The site on this target, a DUF3630 family protein possibly represented by a single domain, posed a problem of mixed chemistry. Acidic loops lay among arginines, exposed tryptophans and backbone groups, so an antibody Fv had to cover greasy surfaces while satisfying the polar atoms beside them.

Target sequence: MQIDFIEPWAAVGGEQASIEEELRRELSSDNALYGINLRALGRRVDCDDVLFETLSENVNFRLALVHLTWSGMAELRLWPSTKLFANTEEFVTQMLMDAQGYNS

Starting Fv: VH: EVQLVESGGGLVKPGGSLRLSCAASGFIFRRHEMHWVRQAPGKGLEWVSSIDSLSDYIYYADSVKGRFTISRDNSGNSLFLQMNSLRVEDTAVYYCARRPPNLPPPPGGEVEYNWGQGTLVTVSS VL: QSVLTQTPSASGTPGQRVTISCSGSRSDVPPGGAYWFQQFPGAAPQLLIYRNDQRPSGVPARFSGSKSDTSASLAISGLRSEDEAHYYCAARVPSGSGEVFGGGTKVTVL

Predicted complex (target, then binder):
């Protein structure tokens, strides 16, 4: 999947594996993302928001925006905070809003 | 030069309220996560609350949840802490701080974790 | 209860190396890493180290950080009288963006 990220969003680089490992540590069995195969695509440069792509075909979303806590431990209740997108166009709307706030 | 200047501290009776302010300069305030950290006299540091750049992620320590409210005014370069139902154990110097994300900075970026000089809140009968 | 444990004090003479440790209540340091702060009497804390071992611009090289499997450490080599201060470690905790600070270590220069 290809997304042209704009500031404050950027493509993930060498940190991809550590980001994906941290997500696995934070997800409890109660979390909707638990057990879903996810790949990090992009990240905010000004906070710990990460965009993941689902590699699973059995789910009703294509992208997940996750606010990582970096606690290294399974989270309780609704953490890490997650927003799901059905397609790239839905995320692009969010990204443009983020860019507006970041640059105003 | 980054500056964070807290104000609004003072003496208040238990059950009272105070509103703390933090004036920011020397950086693009709207682009940074901010938090409040307090230090009781002669004690260590205690995180109180955090707010991200766009106010989408707001968190509180359990000891203040339901009583304190963090907010920010990005056009006015200001961070706030509304403190209600104050208790003697809330007595502390309150610091405003700029906290970096845990993700690595972009190329050429600098990691900064900056603190104000604090404002004293005393809760006493 | 504190998640991070520090010894309350450490001392050395000028030129010596002083090491401060920071361990979690469950003996692990989070993957996001530890921060270290220096606080002089009457002043706000200042960042010395982030992500276990990264030193910001302007922090002297005699301050260094490291991590083992169970703890983070701050070392001060070539100890100087101006290093007398309190030193705090900090790390992220579960339940959002919360942080926990260690109890602090007072470093005394003899």
């Amino acid at each position: 999947m290809q997304i042209d990220f704009i500031e404050p969003w950027a493509a993930v680089g060498g940190e991809q594996a550590s980001i994906e490992e941290e997500l696995r540590r934070e997800l409890s069995s109660d979390n909707a993302l638990y057990g879903i195969n996810l790949r990090a695509l992009g990240r905010r440069v000004d906070c710990d928001d990460v965009l993941f792509e689902t590699l699973s075909e059995n789910v009703n979303f294509r992208l997940a925006l996750v606010h990582l806590t970096w606690s290294g431990m399974a989270e309780l209740r609704l953490w890490p905070s997650t927003k799901l997108f059905a397609n790239t166009e839905e995320f692009v709307t969010q990204m443009l809003m983020d860019a507006q706030g970041y640059n105003s | 030069e980054v500056q964070l200047v807290e104000s609004g501290g003072g003496l208040v009776k238990p059950g009272g309220s105070l509103r703390l302010s933090c004036a920011a300069s020397g950086f693009i305030f709207r682009r940074h996560e901010m938090h409040w950290v307090r230090q009781a006299p002669g004690k260590g540091l205690e995180w109180v609350s955090s707010i991200d750049s766009l106010s989408d992620y707001i968190y509180y320590a359990d000891s203040v949840k339901g009583r304190f409210t963090i907010s920010r005014d990005n056009s006015g370069n200001s961070l706030f802490l509304q403190m209600n139902s104050l208790r003697v154990e809330d007595t502390a110097v309150y610091y405003c701080a700029r906290r970096p994300p845990n993700l690595p900075p972009p190329p050429g970026g600098e990691v900064e974790y900056n603190w104000g000089q604090g404002t004293l809140v005393t809760v006493s009968s | 209860q504190s998640v991070l444990t520090q010894t309350p004090s450490a001392s050395g003479t000028p030129g010596q190396r002083v090491t401060i440790s920071c361990s979690g209540s469950r003996s692990d340091v989070p993957p996001g890493g530890a921060y270290w702060f220096q606080q002089f009497p009457g002043a706000a804390p200042q960042l010395l180290i982030y992500r276990n071992d990264q030193r910001p611009s302007g922090v002297p090289a005699r301050f260094s950080g490291s991590k083992s499997d169970t703890s983070a450490s701050l070392a001060i080599s070539g100890l100087r009288s101006e290093d007398e201060a309190h030193y705090y470690c900090a790390a992220r905790v579960p339940s959002g963006s919360g942080e926990v600070f260690g109890g602090g270590t007072k470093v005394t220069v003899l």

Every structure was computed, and every change in binding was a model's estimate for that mutant's interface, with nothing measured. H: and L: mark the heavy and light chains, each numbered sequentially, and target residues carry no prefix. Each mutant was built on the incumbent, the best design so far, and compared with it.

With H:L103M and H:P104I in CDR-H3 and L:S95I in CDR-L3, the incumbent was predicted to remain the better binder. Methionine reproduced leucine's contacts with I19, R43, D48, V50 and W70. H:I104 kept its backbone hydrogen bond to R43 but lost proline's contact with E15, while L:I95 traded W79 for L76. Lost contact or lost proline rigidity may have contributed.

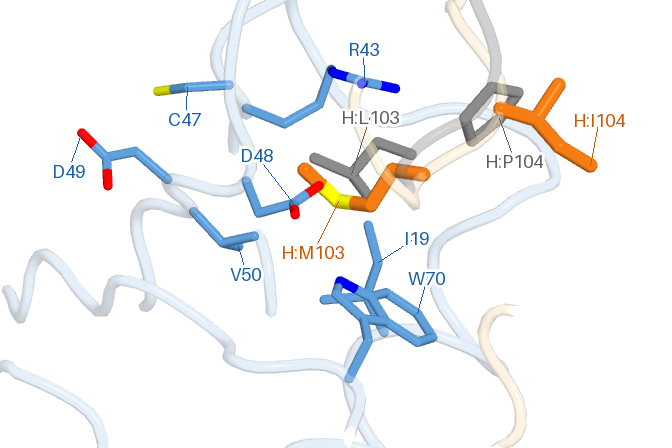
H:L103M and H:P104I near I19, R43, D48 and W70, with old side chains gray, new ones orange and target residues blue. In every panel, a dashed line is a polar contact in that particular model; the text goes by what most predictions agree on, which may be fewer bonds.

H:Y57F, H:L103F and L:S95F were a large loss for predicted binding. Without its hydroxyl, H:F57 in CDR-H2 lost the hydrogen bond to D49, although it reached L65 and S81. H:F103 kept leucine's neighbors but lost the backbone hydrogen bond to D48, and L:F95 exchanged W79 for L76. Extra hydrophobic surface seemed a poor trade for hydrogen bonds to these carboxylates.

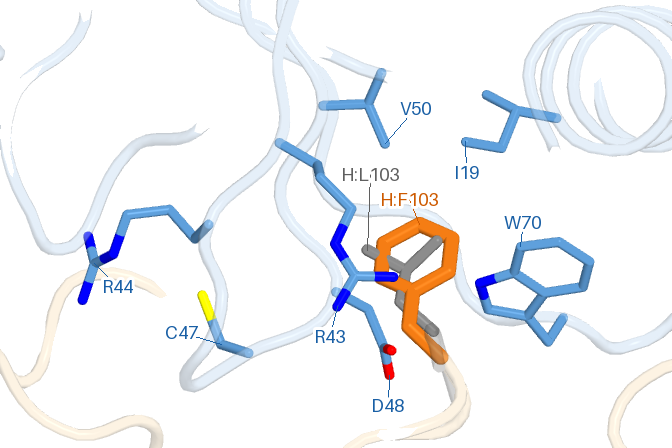
H:L103F among I19, R43, D48, V50 and W70.

The mutant with H:Y59F, H:P101K and L:S95N behaved in the model as a severely compromised binder. H:F59 still rested against W79, and L:N95 gained a hydrogen bond to the L76 backbone while leaving W79. In CDR-H3, H:K101 retained proline's contacts with D46 and C47 and bonded to the V45 backbone, but put a positive charge near R43. Repulsion and a looser loop were both plausible costs.

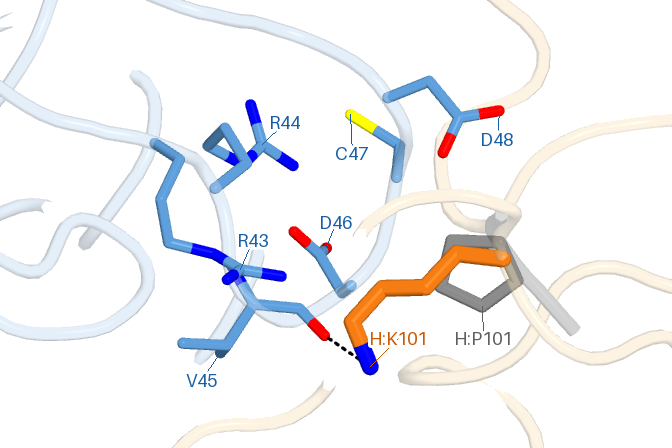
H:P101K beside R43, V45, D46 and C47.

Against H:L54K, H:P104V and L:R92D, the incumbent kept its predicted advantage. In CDR-H2, H:K54 replaced leucine's contact with G101 by a salt bridge to D98, but also approached the like-charged R44. H:V104 lost E15 and the bond to R43, and L:D92 in CDR-L3 only grazed W70, where arginine had packed. Hydrogen bonds from H:R31 to N103 and H:S53 to D46 also disappeared.

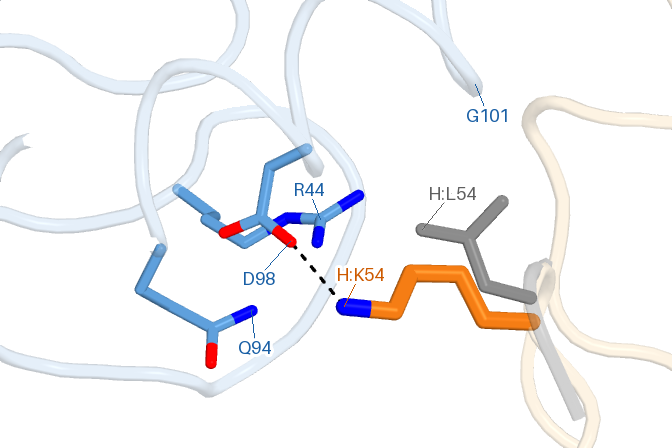
H:L54K with R44, D98 and G101.

H:R30Y with H:N102T was a loss for computed binding. Threonine preserved asparagine's hydrogen bonds to D48 and its contact with W70. The larger change was in CDR-H1, where H:R30 had bonded to the backbone of Y102, N103 and S104 at the target's C-terminus. Tyrosine, with fewer hydrogen-bond donors, merely lay against G101, and neighboring H:R31 lost its bond to N103.

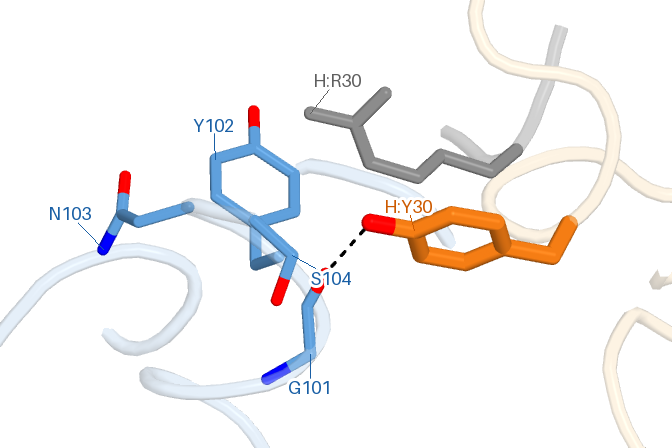
H:R30Y near G101, Y102, N103 and S104.

The mutant carrying H:R30L, H:P106R and L:R92W was modelled as a compromised binder. H:L30 touched Y102 but could not make arginine's side-chain hydrogen bonds. H:R106 reached A10 and R43, where proline had only brushed V45, and L:W92 shifted from W70 to T69, bonding to its backbone. These new contacts apparently did not compensate.

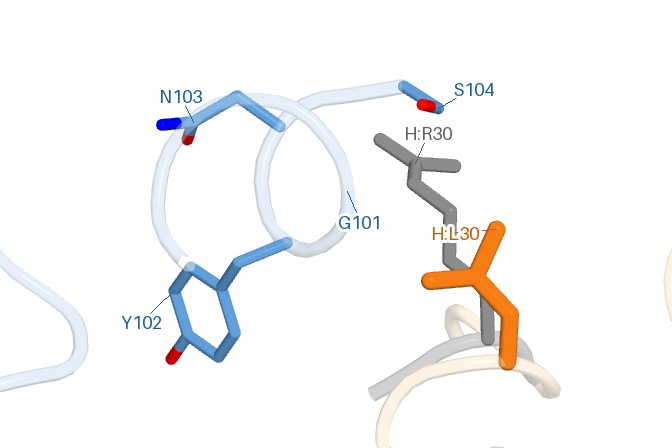
H:R30L beside Y102, N103 and S104.

After H:R31V, L:R26M and L:P31E, the incumbent was still by far the better predicted binder. H:V31 stayed against Y102 but gave up hydrogen bonds to its backbone and to N103. In CDR-L1, L:M26 lost arginine's contact with M73, and L:E31 lay against S18 and W70 instead of R25 and G72. Both chains had lost contacts, so the cost could not be assigned to either.

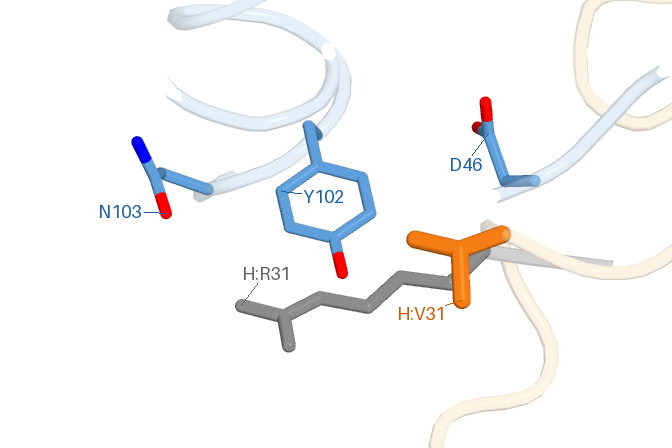
H:R31V with D46, Y102 and N103.

H:N102R with L:S95G was a gain for predicted binding, and this mutant became the incumbent. H:R102 kept the backbone bond to D48 and the W70 contact, but not asparagine's side-chain bond. L:G95 kept its backbone bond to E75 and let go of W79. The direct contacts did not explain the gain, though a positive charge near the acidic loop or glycine's conformational freedom might have helped.

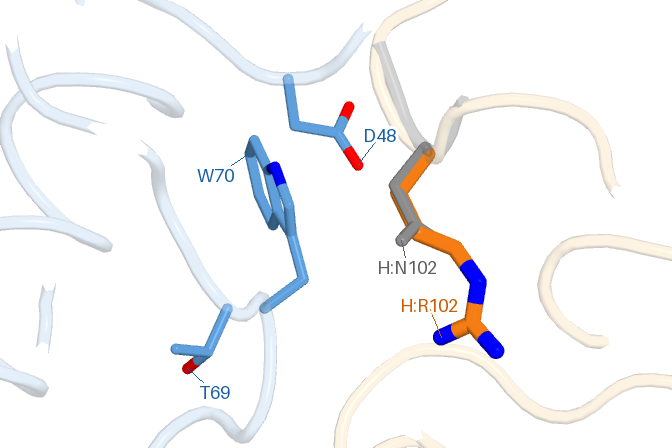
H:N102R beside D48, T69 and W70.

The mutant with H:R30W, L:P30G and L:G95K behaved as a weaker binder in the prediction. H:W30 covered Y102 and N103 without arginine's hydrogen bonds, and L:30 made no lasting contact before or after. L:K95 touched W79 and formed a salt bridge with E75 in place of the backbone bond. Salt bridges also joined H:R31 to E7 and H:R102 to D48, but H:R31 lost its bond to Y102 and H:Y59 left W79.

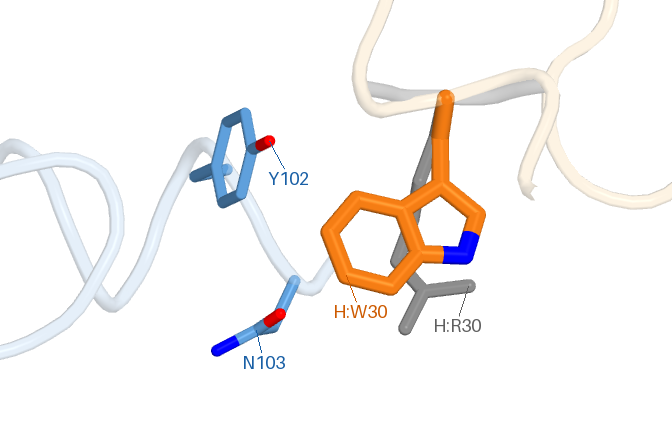
H:R30W near Y102 and N103, with the old binder laid onto the new pose.

H:R30W paired with L:D28L left the incumbent far ahead in predicted binding. Tryptophan again forfeited the C-terminal backbone bonds, touching only Y102, and H:R31 lost its bond to N103. Neither residue at L:28 held a consistent target contact, so any effect there was probably indirect, perhaps through the shape of CDR-L1.

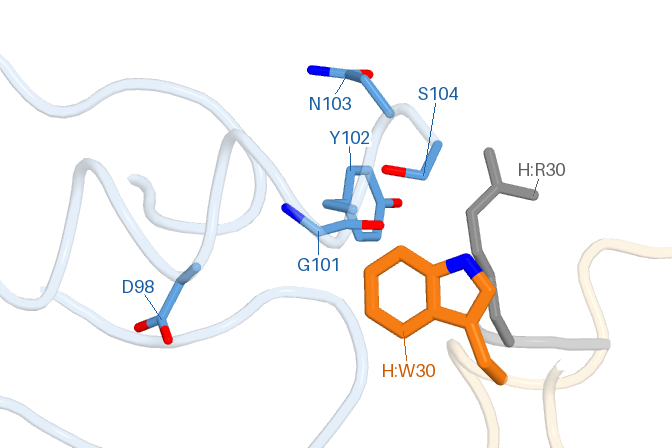
H:R30W with G101, Y102, N103 and S104.

H:L103G, L:G33N and L:R92K were a computed gain for binding, and all were carried forward. Glycine gave up leucine's contacts with I19, R43 and W70 but kept the backbone bond to D48. H:P104 now reached W70, which L:N33 also brushed. L:K92 lay along T69 and S71, losing the W70 contact, D48 salt bridge and T69 backbone bond that arginine made in the incumbent. Removing bulk may have let the loops settle around W70, though no substitution was isolated.

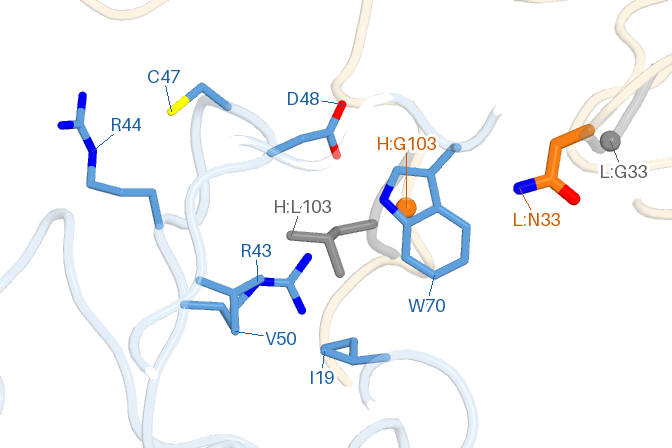
H:L103G and L:G33N around I19, R43, D48 and W70.

The mutant bearing H:P101D, H:R102W and L:D28P was predicted to be a poorer binder. H:D101 bonded to the C47 backbone but lost D46 and brought a carboxylate close to D48. H:W102 matched arginine's contacts without its charge, L:28 still only skimmed M73, and L:N33 gained a bond to the W70 backbone. Making CDR-H3 more negative beside an acidic loop was a likely cost.

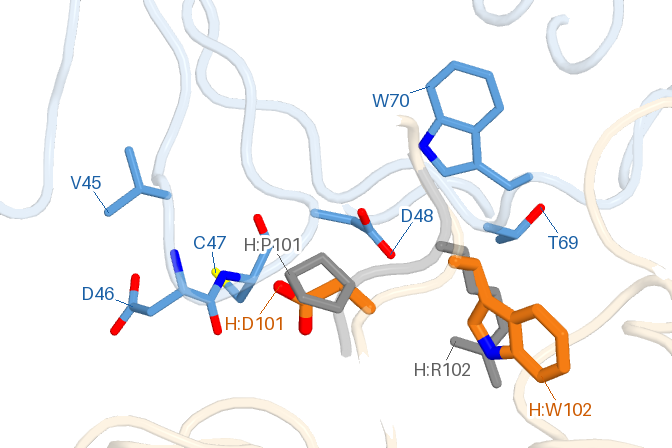
H:P101D and H:R102W beside D46, C47, D48 and W70.

With H:D56S, L:G32S and L:E99D, the incumbent was outperformed in the prediction, and this mutant replaced it. H:D56 in CDR-H2 had sat near the like-charged D98, whereas serine was neutral and made no persistent contact. L:S32 added a light touch on G72 to those on W70 and S71, and L:N33 bonded to the W70 backbone. L:99 remained without a steady contact. Relief of repulsion was a reasonable but unproven explanation.

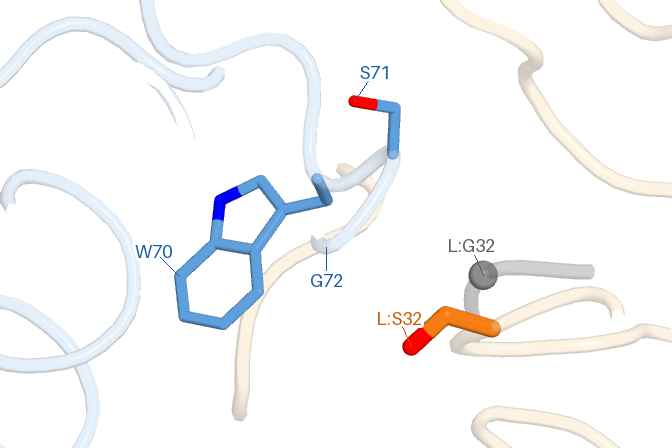
L:G32S near W70, S71 and G72.

H:R31Y, H:G103R and L:G95K were a heavy loss for modelled binding. H:Y31 kept Y102 but lost the bond to N103, and L:K95 lost the bond to E75. H:R103 exchanged glycine's backbone bond for a salt bridge with D48 and bonds to the V45 and C47 backbone, while sitting near R43. H:P101 lost both D46 and C47, suggesting that the long side chain had disturbed the seating of CDR-H3.

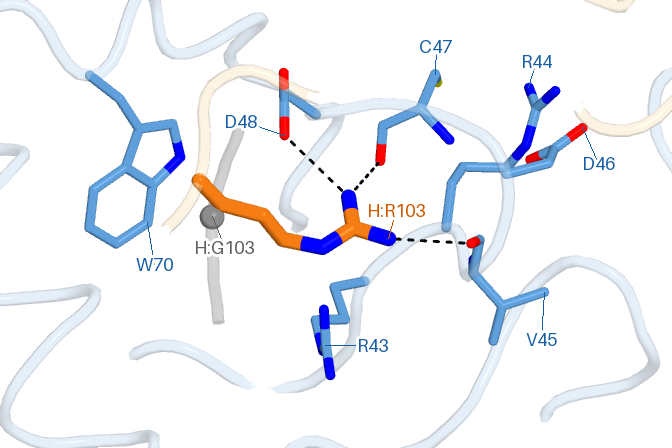
H:G103R among R43, V45, C47, D48 and W70.

The mutant with H:R102K and H:G103I behaved as a compromised binder in the model. Lysine kept arginine's contacts, and isoleucine added packing against R43, D48 and W70 while preserving the backbone bond. However, L:N33 lost its bond to the W70 backbone. Restored bulk may have disrupted the fit around that tryptophan, although a cost from lysine could not be excluded.

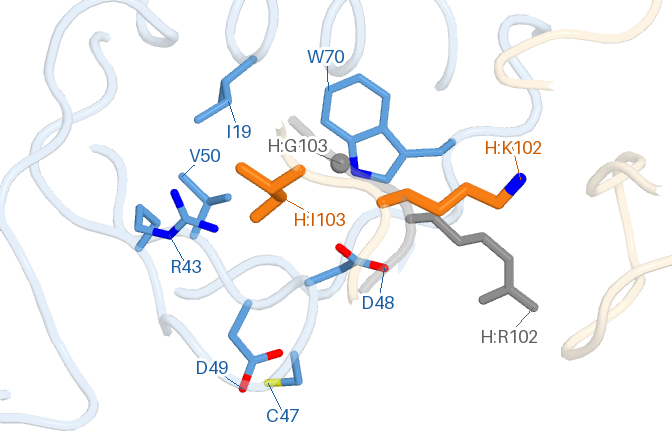
H:R102K and H:G103I near R43, D48, V50 and W70.

With H:R30L, H:Y57R and L:V29T, the incumbent was roughly matched in predicted binding and was retained. H:L30 touched Y102 but lost the bond to its backbone and the S104 contact. H:R57 replaced tyrosine's hydrogen bond to D49 with a salt bridge and also bonded to H67, while L:T29 kept valine's contact with M73. H:S53 lost its bond to D46. Gains at H:57 may have offset the losses, or H:R30 may have mattered less by this stage.

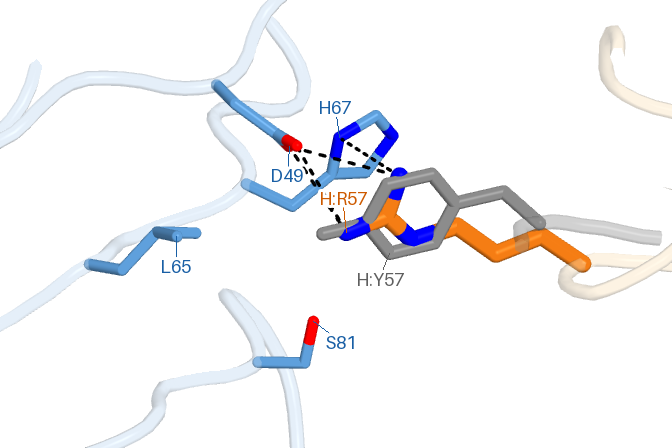
H:Y57R with D49, L65, H67 and S81.

H:R31T, H:Y59S and H:P101A were a large predicted loss for binding. Each shrank a side chain and shed a contact: H:T31 lost the hydrogen bond to N103, H:S59 no longer reached W79, and H:A101 kept C47 but lost D46. L:P94 also came away from E75, and no new contact compensated.

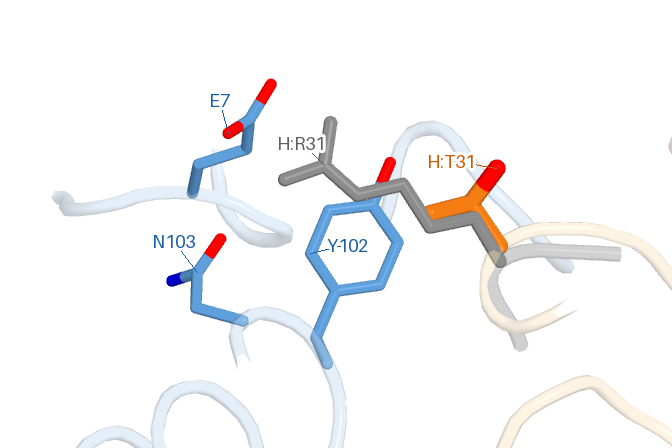
H:R31T near E7, Y102 and N103.

The best design overall carried H:D56S, H:N102R, H:L103G, L:G32S, L:G33N, L:R92K, L:S95G and L:E99D. It was predicted to bind far better than the start, with a confidently modelled interface, although framework residue L:K67 lay near the like-charged R25.

Final Fv: VH: EVQLVESGGGLVKPGGSLRLSCAASGFIFRRHEMHWVRQAPGKGLEWVSSIDSLSSYIYYADSVKGRFTISRDNSGNSLFLQMNSLRVEDTAVYYCARRPPRGPPPPGGEVEYNWGQGTLVTVSS VL: QSVLTQTPSASGTPGQRVTISCSGSRSDVPPSNAYWFQQFPGAAPQLLIYRNDQRPSGVPARFSGSKSDTSASLAISGLRSEDEAHYYCAAKVPGGSGDVFGGGTKVTVL

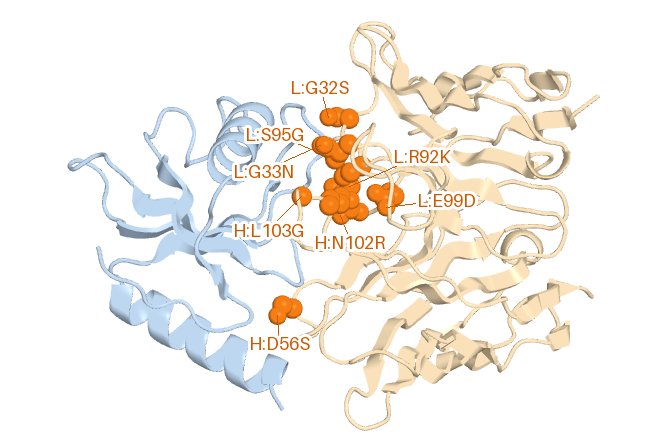
The final complex, with the target pale blue, the binder pale orange and side chains that differ from the start as orange spheres.

The predictions favored a CDR-H3 that held the target through its own backbone, with H:102 and H:103 bonding to D48 and H:104 to R43. They favored proline at H:101 and H:104, arginine at H:102 and glycine at H:103. On the light chain, the preferred set was serine at L:32 and asparagine at L:33 beside W70, lysine at L:92 along T69 and S71, and glycine at L:95 bonding to E75. Because substitutions always came in groups, these preferences remained inferences.

At the target's C-terminus, the predictions favored arginine's hydrogen-bond donors, especially at H:31, whose replacement always accompanied a large loss, and less strictly at H:30. CDR-H2 was best served by a neutral residue at H:56 near D98, tyrosine or possibly arginine at H:57 to bond with D49, and an aromatic ring at H:59 against W79. The changes to avoid were added bulk at H:103, either charge at H:101 near R43 and D48, and salt bridges or hydrophobic contacts gained at the expense of existing hydrogen bonds.